The site considered here, on a HEPN domain protein from Thermovibrio ammonificans, mixes leucines and tyrosines with lysines and glutamate across helices and loops. A binder has to cover the nonpolar surface without leaving nearby charges and backbone groups short of partners. The binder is a nanobody (VHH) of 117 residues, numbered sequentially along its chain rather than by an antibody scheme. All structures and outcomes are computed predictions, and none has been tested experimentally.

Target sequence: MMSNHFRWEELLNTAKFLLKVSNSPLSTSLGNRQACYRTVCNRCYYAVFKNLEDYFRKVGVLSENSSHKELLTYVKGHYPKLFTKLKRLQTLRIAADYDRKVQITEKKASKALKLGEALLSELKKSNLTP

Starting binder: EVQLVESGGGLVQTGGSLRLSCTASGSILRFPNMGWYRQVPGTQYELVAGIYLKDNIKYEDSVKGRFTISRDNAKNTLYLQMNSLKPEDTGMYYCAGRQFFEEDLSWGQGTQVTVSS

In the starting model, the binder's CDR3 places F100 against target Y79, L82, E122, L123 and S126, and F101 against K81, L82, K85, A118, L119 and E122. On either side, binder R98 and E102 form salt bridges with target E122 and K81, respectively. In CDR1, L29 rests on target H78 and P32 on S126, while L53 of CDR2 meets target Y55. Each candidate is made from the running best, initially this design, and compared with it.

In terms of binding the target, F101->V presumably makes the binder inferior to the running best. The original ring lies among target L82, A118 and L119 and the side chains of K81, K85 and E122, and the residue's backbone hydrogen bonds to E122. The valine candidate has no reliably modelled pose. Valine is nonpolar but short and branched, so it probably cannot cover the same surface.

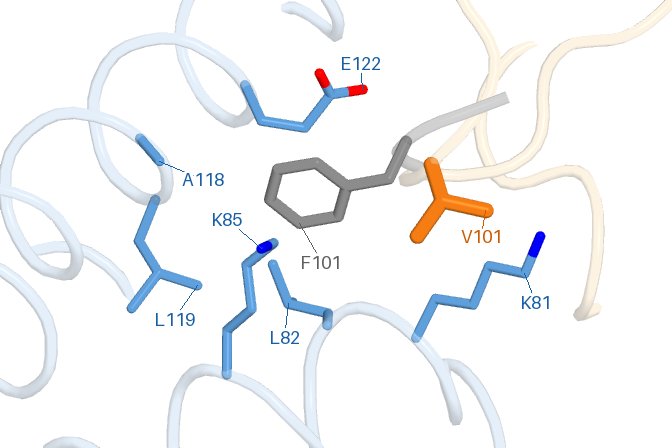
F101->V overlaid on the earlier pose near target K81, L82, K85, A118, L119 and E122, with the old side chain gray, the new one orange and target residues blue. Dashes in these pictures mark polar contacts in a single prediction; the text follows the consensus of the predictions, so the two can differ.

If N33->P were made in CDR1, binding would probably be compromised. Binder N33 only grazes target K125 and S126, and the model cannot place the proline candidate with confidence. So little contact is at stake that the cause may lie in the binder's own backbone, which proline restricts and deprives of an amide hydrogen.

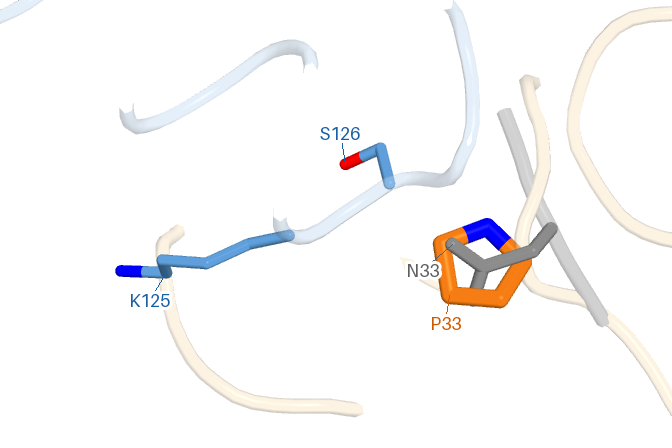
N33->P overlaid on the earlier pose, with target K125 and S126.

Against the target, the F101->P form is predicted to perform worse than the running best, and its pose is uncertain. Proline removes the aromatic surface that meets target L82, A118 and L119. It also cannot donate a backbone hydrogen bond, which may cost the link to E122, although the two effects cannot be separated here.

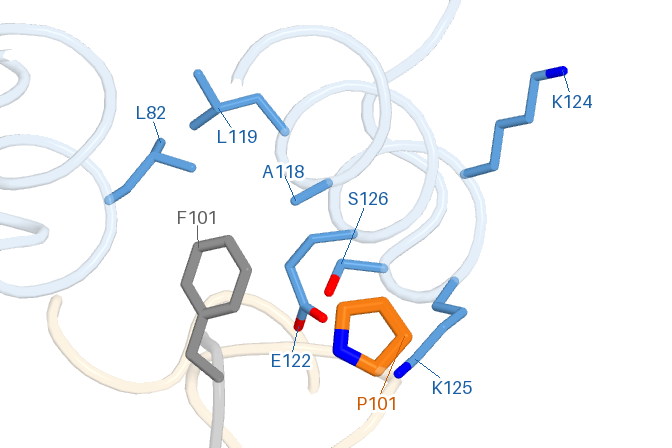
F101->P overlaid on the earlier pose, with target L82, A118, L119, E122 and K124 to S126.

With F101->Y, modelled binding weakens. Tyrosine keeps the ring and adds only a hydroxyl, yet no dependable pose emerges. A plausible reading is that the nonpolar surface around target L82 and L119 accommodates a polar tip poorly, so that aromatic character alone is insufficient.

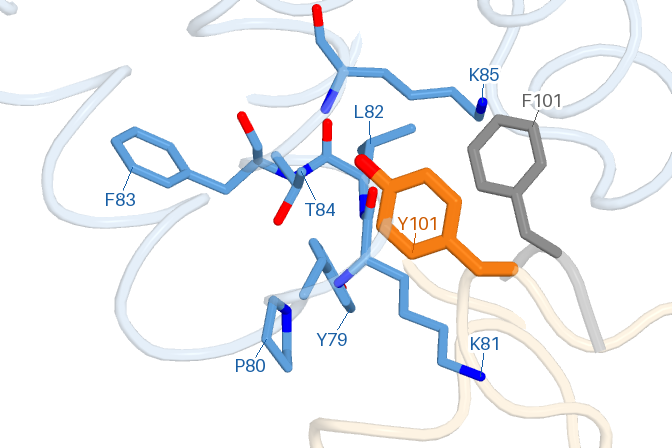
F101->Y overlaid on the earlier pose, with target Y79 to K85.

According to the structural model, L53->M leaves binding essentially unaffected. This CDR2 leucine lies against target Y55, and methionine keeps that contact while also reaching S126. Either nonpolar side chain appears adequate beside the tyrosine ring. The added contact brings no evident benefit, and L53 stays.

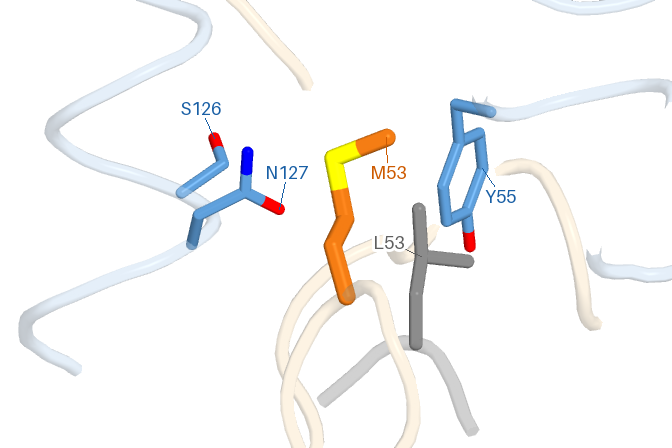
L53->M with the old binder overlaid on the new pose, showing target Y55, S126 and N127.

N33->L presumably leaves the binder on par with the running best. It replaces the amide that brushes target K125 and S126 with a hydrocarbon of similar size, but the resulting pose is too uncertain to assign contacts. The outcome tentatively suggests that proline's difficulty here concerns the backbone more than the loss of the asparagine side chain. The starting design remains the running best.

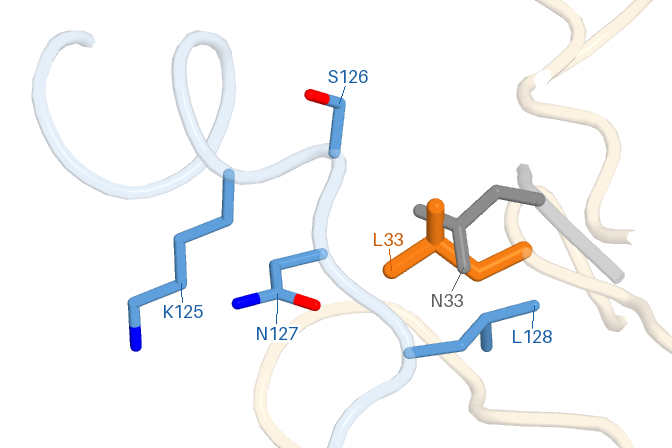
N33->L, with target K125 to L128.

If K54->M were made in CDR2, binding would probably be improved. The lysine makes only marginal contact with target V59, whereas methionine settles against Y55. The pose also shifts. Binder N33 now hydrogen bonds to the backbone of target K125 and lies against L128, and framework Y37 hydrogen bonds to the L128 backbone. Binder R98 loses its salt bridge with E122 but also escapes the like charge of K125, and F100 leaves S126.

An uncharged, flexible chain likely suits the surface around target Y55 better than a lysine does, especially with target K58 nearby, though the rearranged contacts may contribute too. K54->M is carried forward.

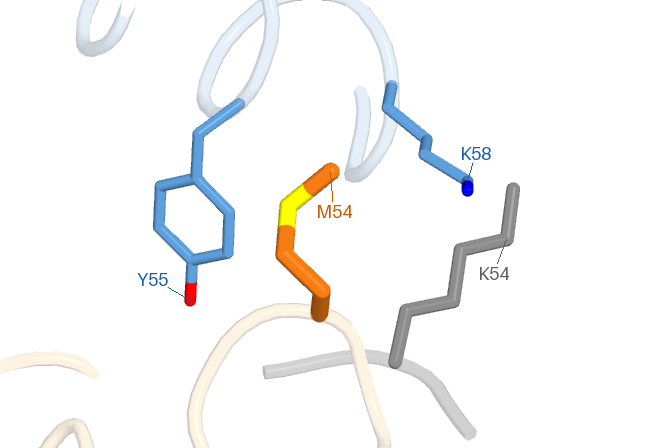
K54->M with the old binder overlaid on the new pose, showing target Y55 and K58.

The G50->Y form is predicted to perform far worse than the running best. Binder G50, in CDR2, makes only glancing contact with target L128, and the tyrosine candidate cannot be positioned reliably. Glycine has no side chain, and in this arrangement of CDR2 against the target's C-terminal tail there may be no room for a large one.

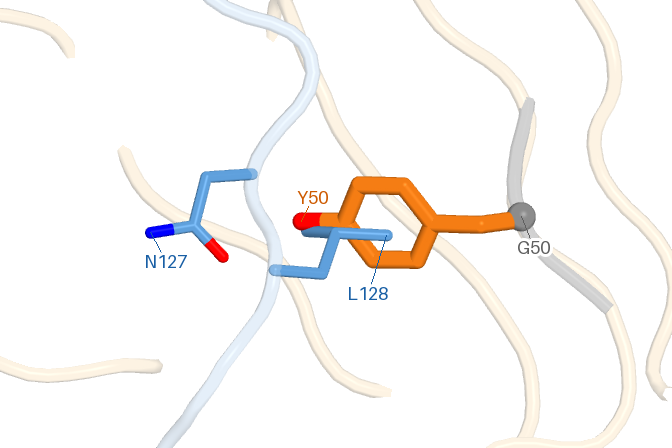
G50->Y overlaid on the earlier pose, with target N127 and L128.

With L53->E, predicted binding weakens sharply. In the running best, binder L53 sits against both target Y55 and L123, and with glutamate the model finds no convincing pose. Burying a carboxylate against these residues would strip it of water without supplying a countercharge. Taken with the earlier tolerance of methionine, this points to a need for nonpolar character at position 53.

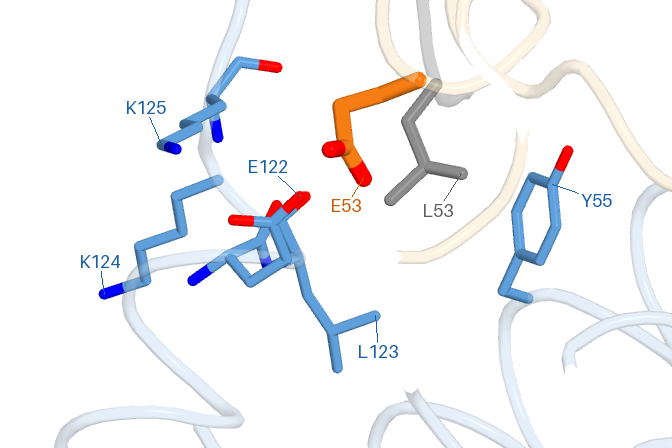
L53->E overlaid on the earlier pose, with target Y55 and E122 to K125.

According to the model, L29->I has little effect on binding. In the current pose, this CDR1 residue hydrogen bonds through its backbone to target Y79, and isoleucine does the same. A main-chain interaction can plausibly survive an exchange between two similar side chains. L29 is retained.

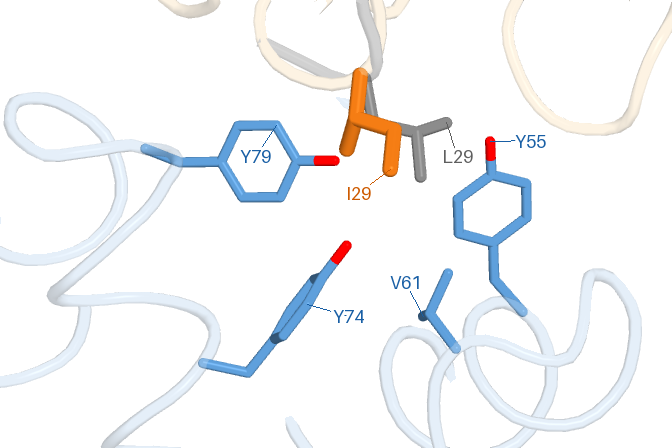
L29->I, with target Y55, V61, Y74 and Y79.

F101->Y, now made alongside M54, presumably makes the binder inferior to the running best. The phenylalanine still contacts target K81, L82, K85, L119 and E122 and keeps its backbone hydrogen bond, while tyrosine again leaves the pose unresolved. The change in CDR2 does not appear to have made this part of the site more receptive to a hydroxyl.

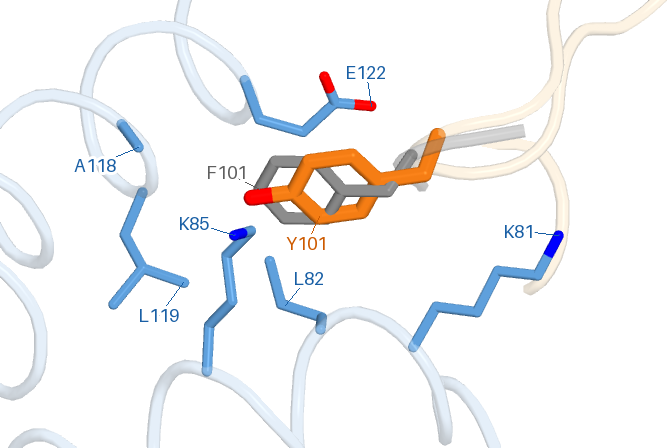
F101->Y, with target K81, L82, K85, A118, L119 and E122.

If G50->D were made, binding would probably be severely compromised. The glycine's faint contact with target L128 gives way to a complex that cannot be modelled with confidence. Aspartate is much smaller than tyrosine, so either space is very limited in this pose or a charge beside the leucine carries its own penalty. G50 stays in the running best.

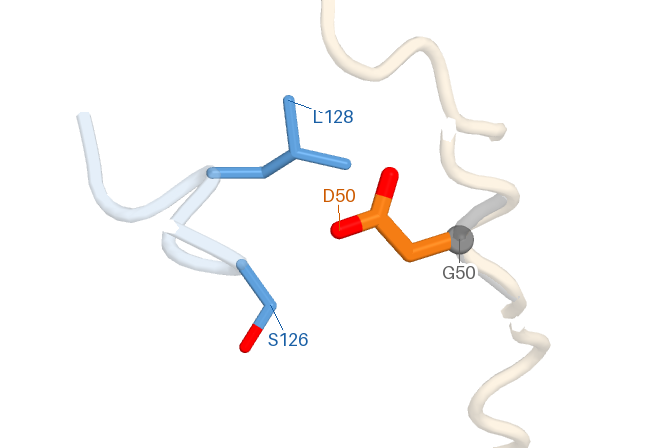
G50->D overlaid on the earlier pose, with target S126 and L128.

The L105->P form is expected to perform on a par with the running best. This CDR3 leucine touches target L128 and P130, and proline keeps only L128. Binder Y37 gives up P130 but gains packing and a hydrogen bond to the backbone at T129, and binder K58 meets target S126. Meanwhile, binder N33 loses its contacts with K125 and L128. These exchanges along the target's tail seem to cancel, and the mutation is not kept.

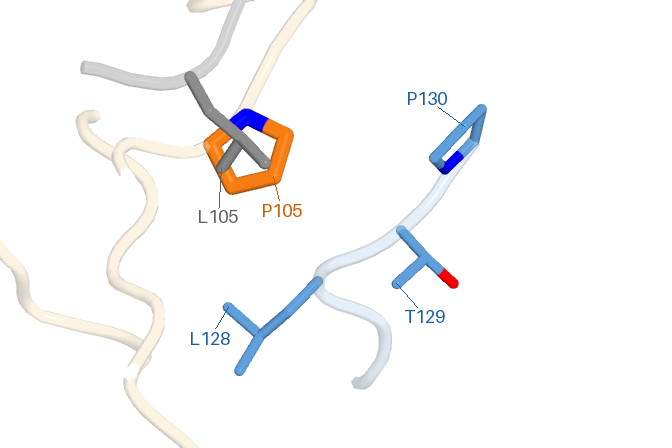
L105->P, with target L128, T129 and P130.

With Y52->T in CDR2, predicted binding improves greatly. The tyrosine lies on target S126 and L128 and hydrogen bonds to the S126 backbone, whereas threonine contacts N127 and T129 in a shifted pose. Binder P32 regains target S126, L53 reaches V59, and N56 hydrogen bonds to the backbone of N127. The contacts of binder N33 with K125 and L128 disappear, as does the hydrogen bond from Y37 to L128.

The smaller residue probably lets the tail lie differently along CDR2. A side chain with good contacts of its own can thus still stand in the way of a more favorable overall arrangement. Y52->T joins K54->M in the running best.

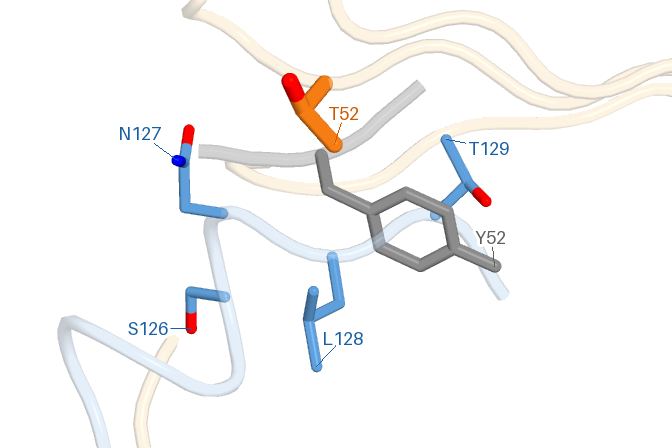
Y52->T, with target S126 to T129.

According to the structural model, F101->Y greatly decreases binding in this new background. Here the tyrosine can be placed. It keeps target K81, L82, K85 and the backbone link to E122, and it adds a hydrogen bond to the backbone of A118. However, it no longer packs against A118 or L119, and neighboring binder F100 loses target Y55. The new hydrogen bond apparently does not repay the lost nonpolar contact, consistent with the earlier tyrosine candidates.

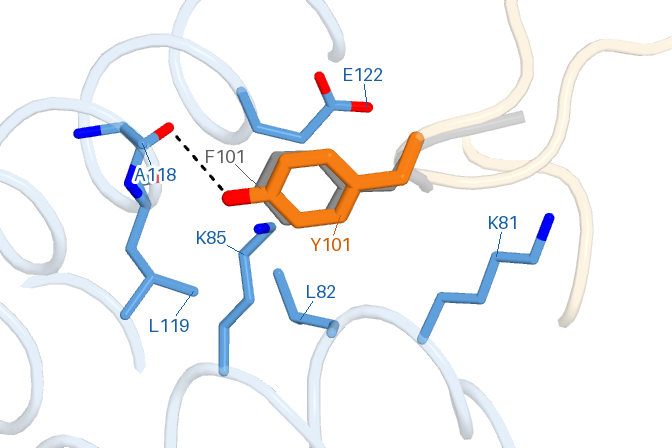
F101->Y, with target K81, L82, K85, A118, L119 and E122.

In terms of binding the target, G50->Y, now made alongside T52, presumably makes the binder superior to the running best. The glycine at this stage lies just within reach of target T129 and P130, and the tyrosine packs against both. Binder K58 gains a hydrogen bond to the backbone of target P130, and R30 gains one to the backbone of H78.

The same mutation was strongly disfavored with Y52 present, and Y52->T is the only sequence difference between the two backgrounds. Shrinking residue 52 and repositioning the tail likely opens space in which an aromatic ring can meet the target's proline. G50->Y is kept.

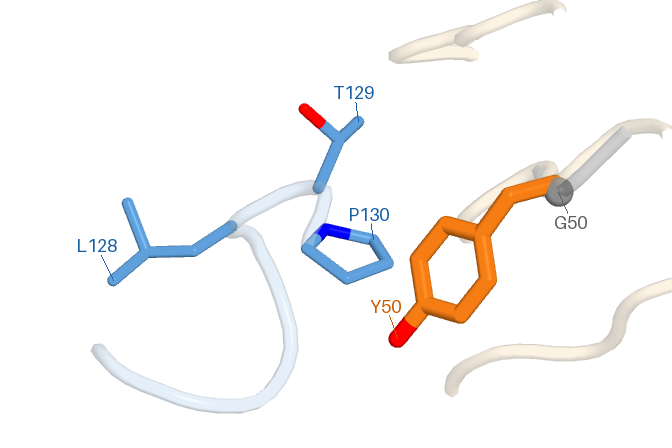
G50->Y, with target L128, T129 and P130.

The best design overall is G50->Y/Y52->T/K54->M, with all its mutations in CDR2. It is predicted to bind far better than the starting design, and its interface is modelled with confidence.

Final binder: EVQLVESGGGLVQTGGSLRLSCTASGSILRFPNMGWYRQVPGTQYELVAYITLMDNIKYEDSVKGRFTISRDNAKNTLYLQMNSLKPEDTGMYYCAGRQFFEEDLSWGQGTQVTVSS

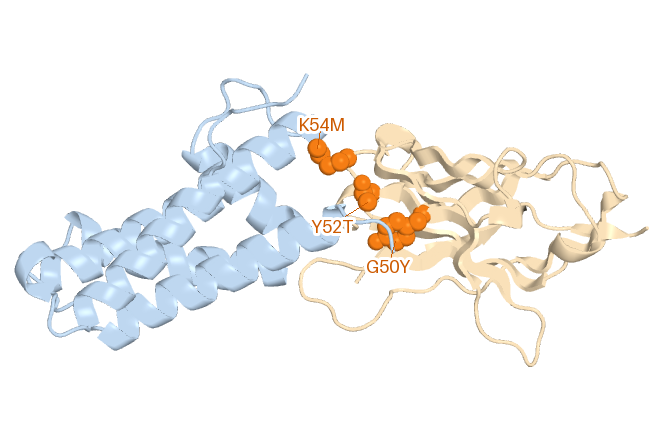
The whole final complex, with the target pale blue, the binder pale orange and side chains that differ from the start shown as orange spheres.

For this target, the predictions favor a phenylalanine pair in CDR3, with F100 spanning target Y55, Y79, L82 and L123 and F101 covering L82, A118 and L119. Position 101 appears to need a large ring without a polar tip. Binder R98 and E102 flank the pair with salt bridges to target E122 and K81 in the final model, although neither they nor F100 were varied. Positions 53 and 54 favor nonpolar chains against target Y55 and V59, with leucine or methionine at 53 and methionine at 54.

Along the tail, the predictions favor a small threonine at binder position 52 and, only in its company, tyrosine at 50 against target T129 and P130. Binder N33, N56 and K58 add hydrogen bonds to the target backbone at S126, N127 and P130. They disfavor valine, proline or tyrosine at 101, proline at 33, glutamate at 53, and tyrosine or aspartate at 50 while Y52 remains.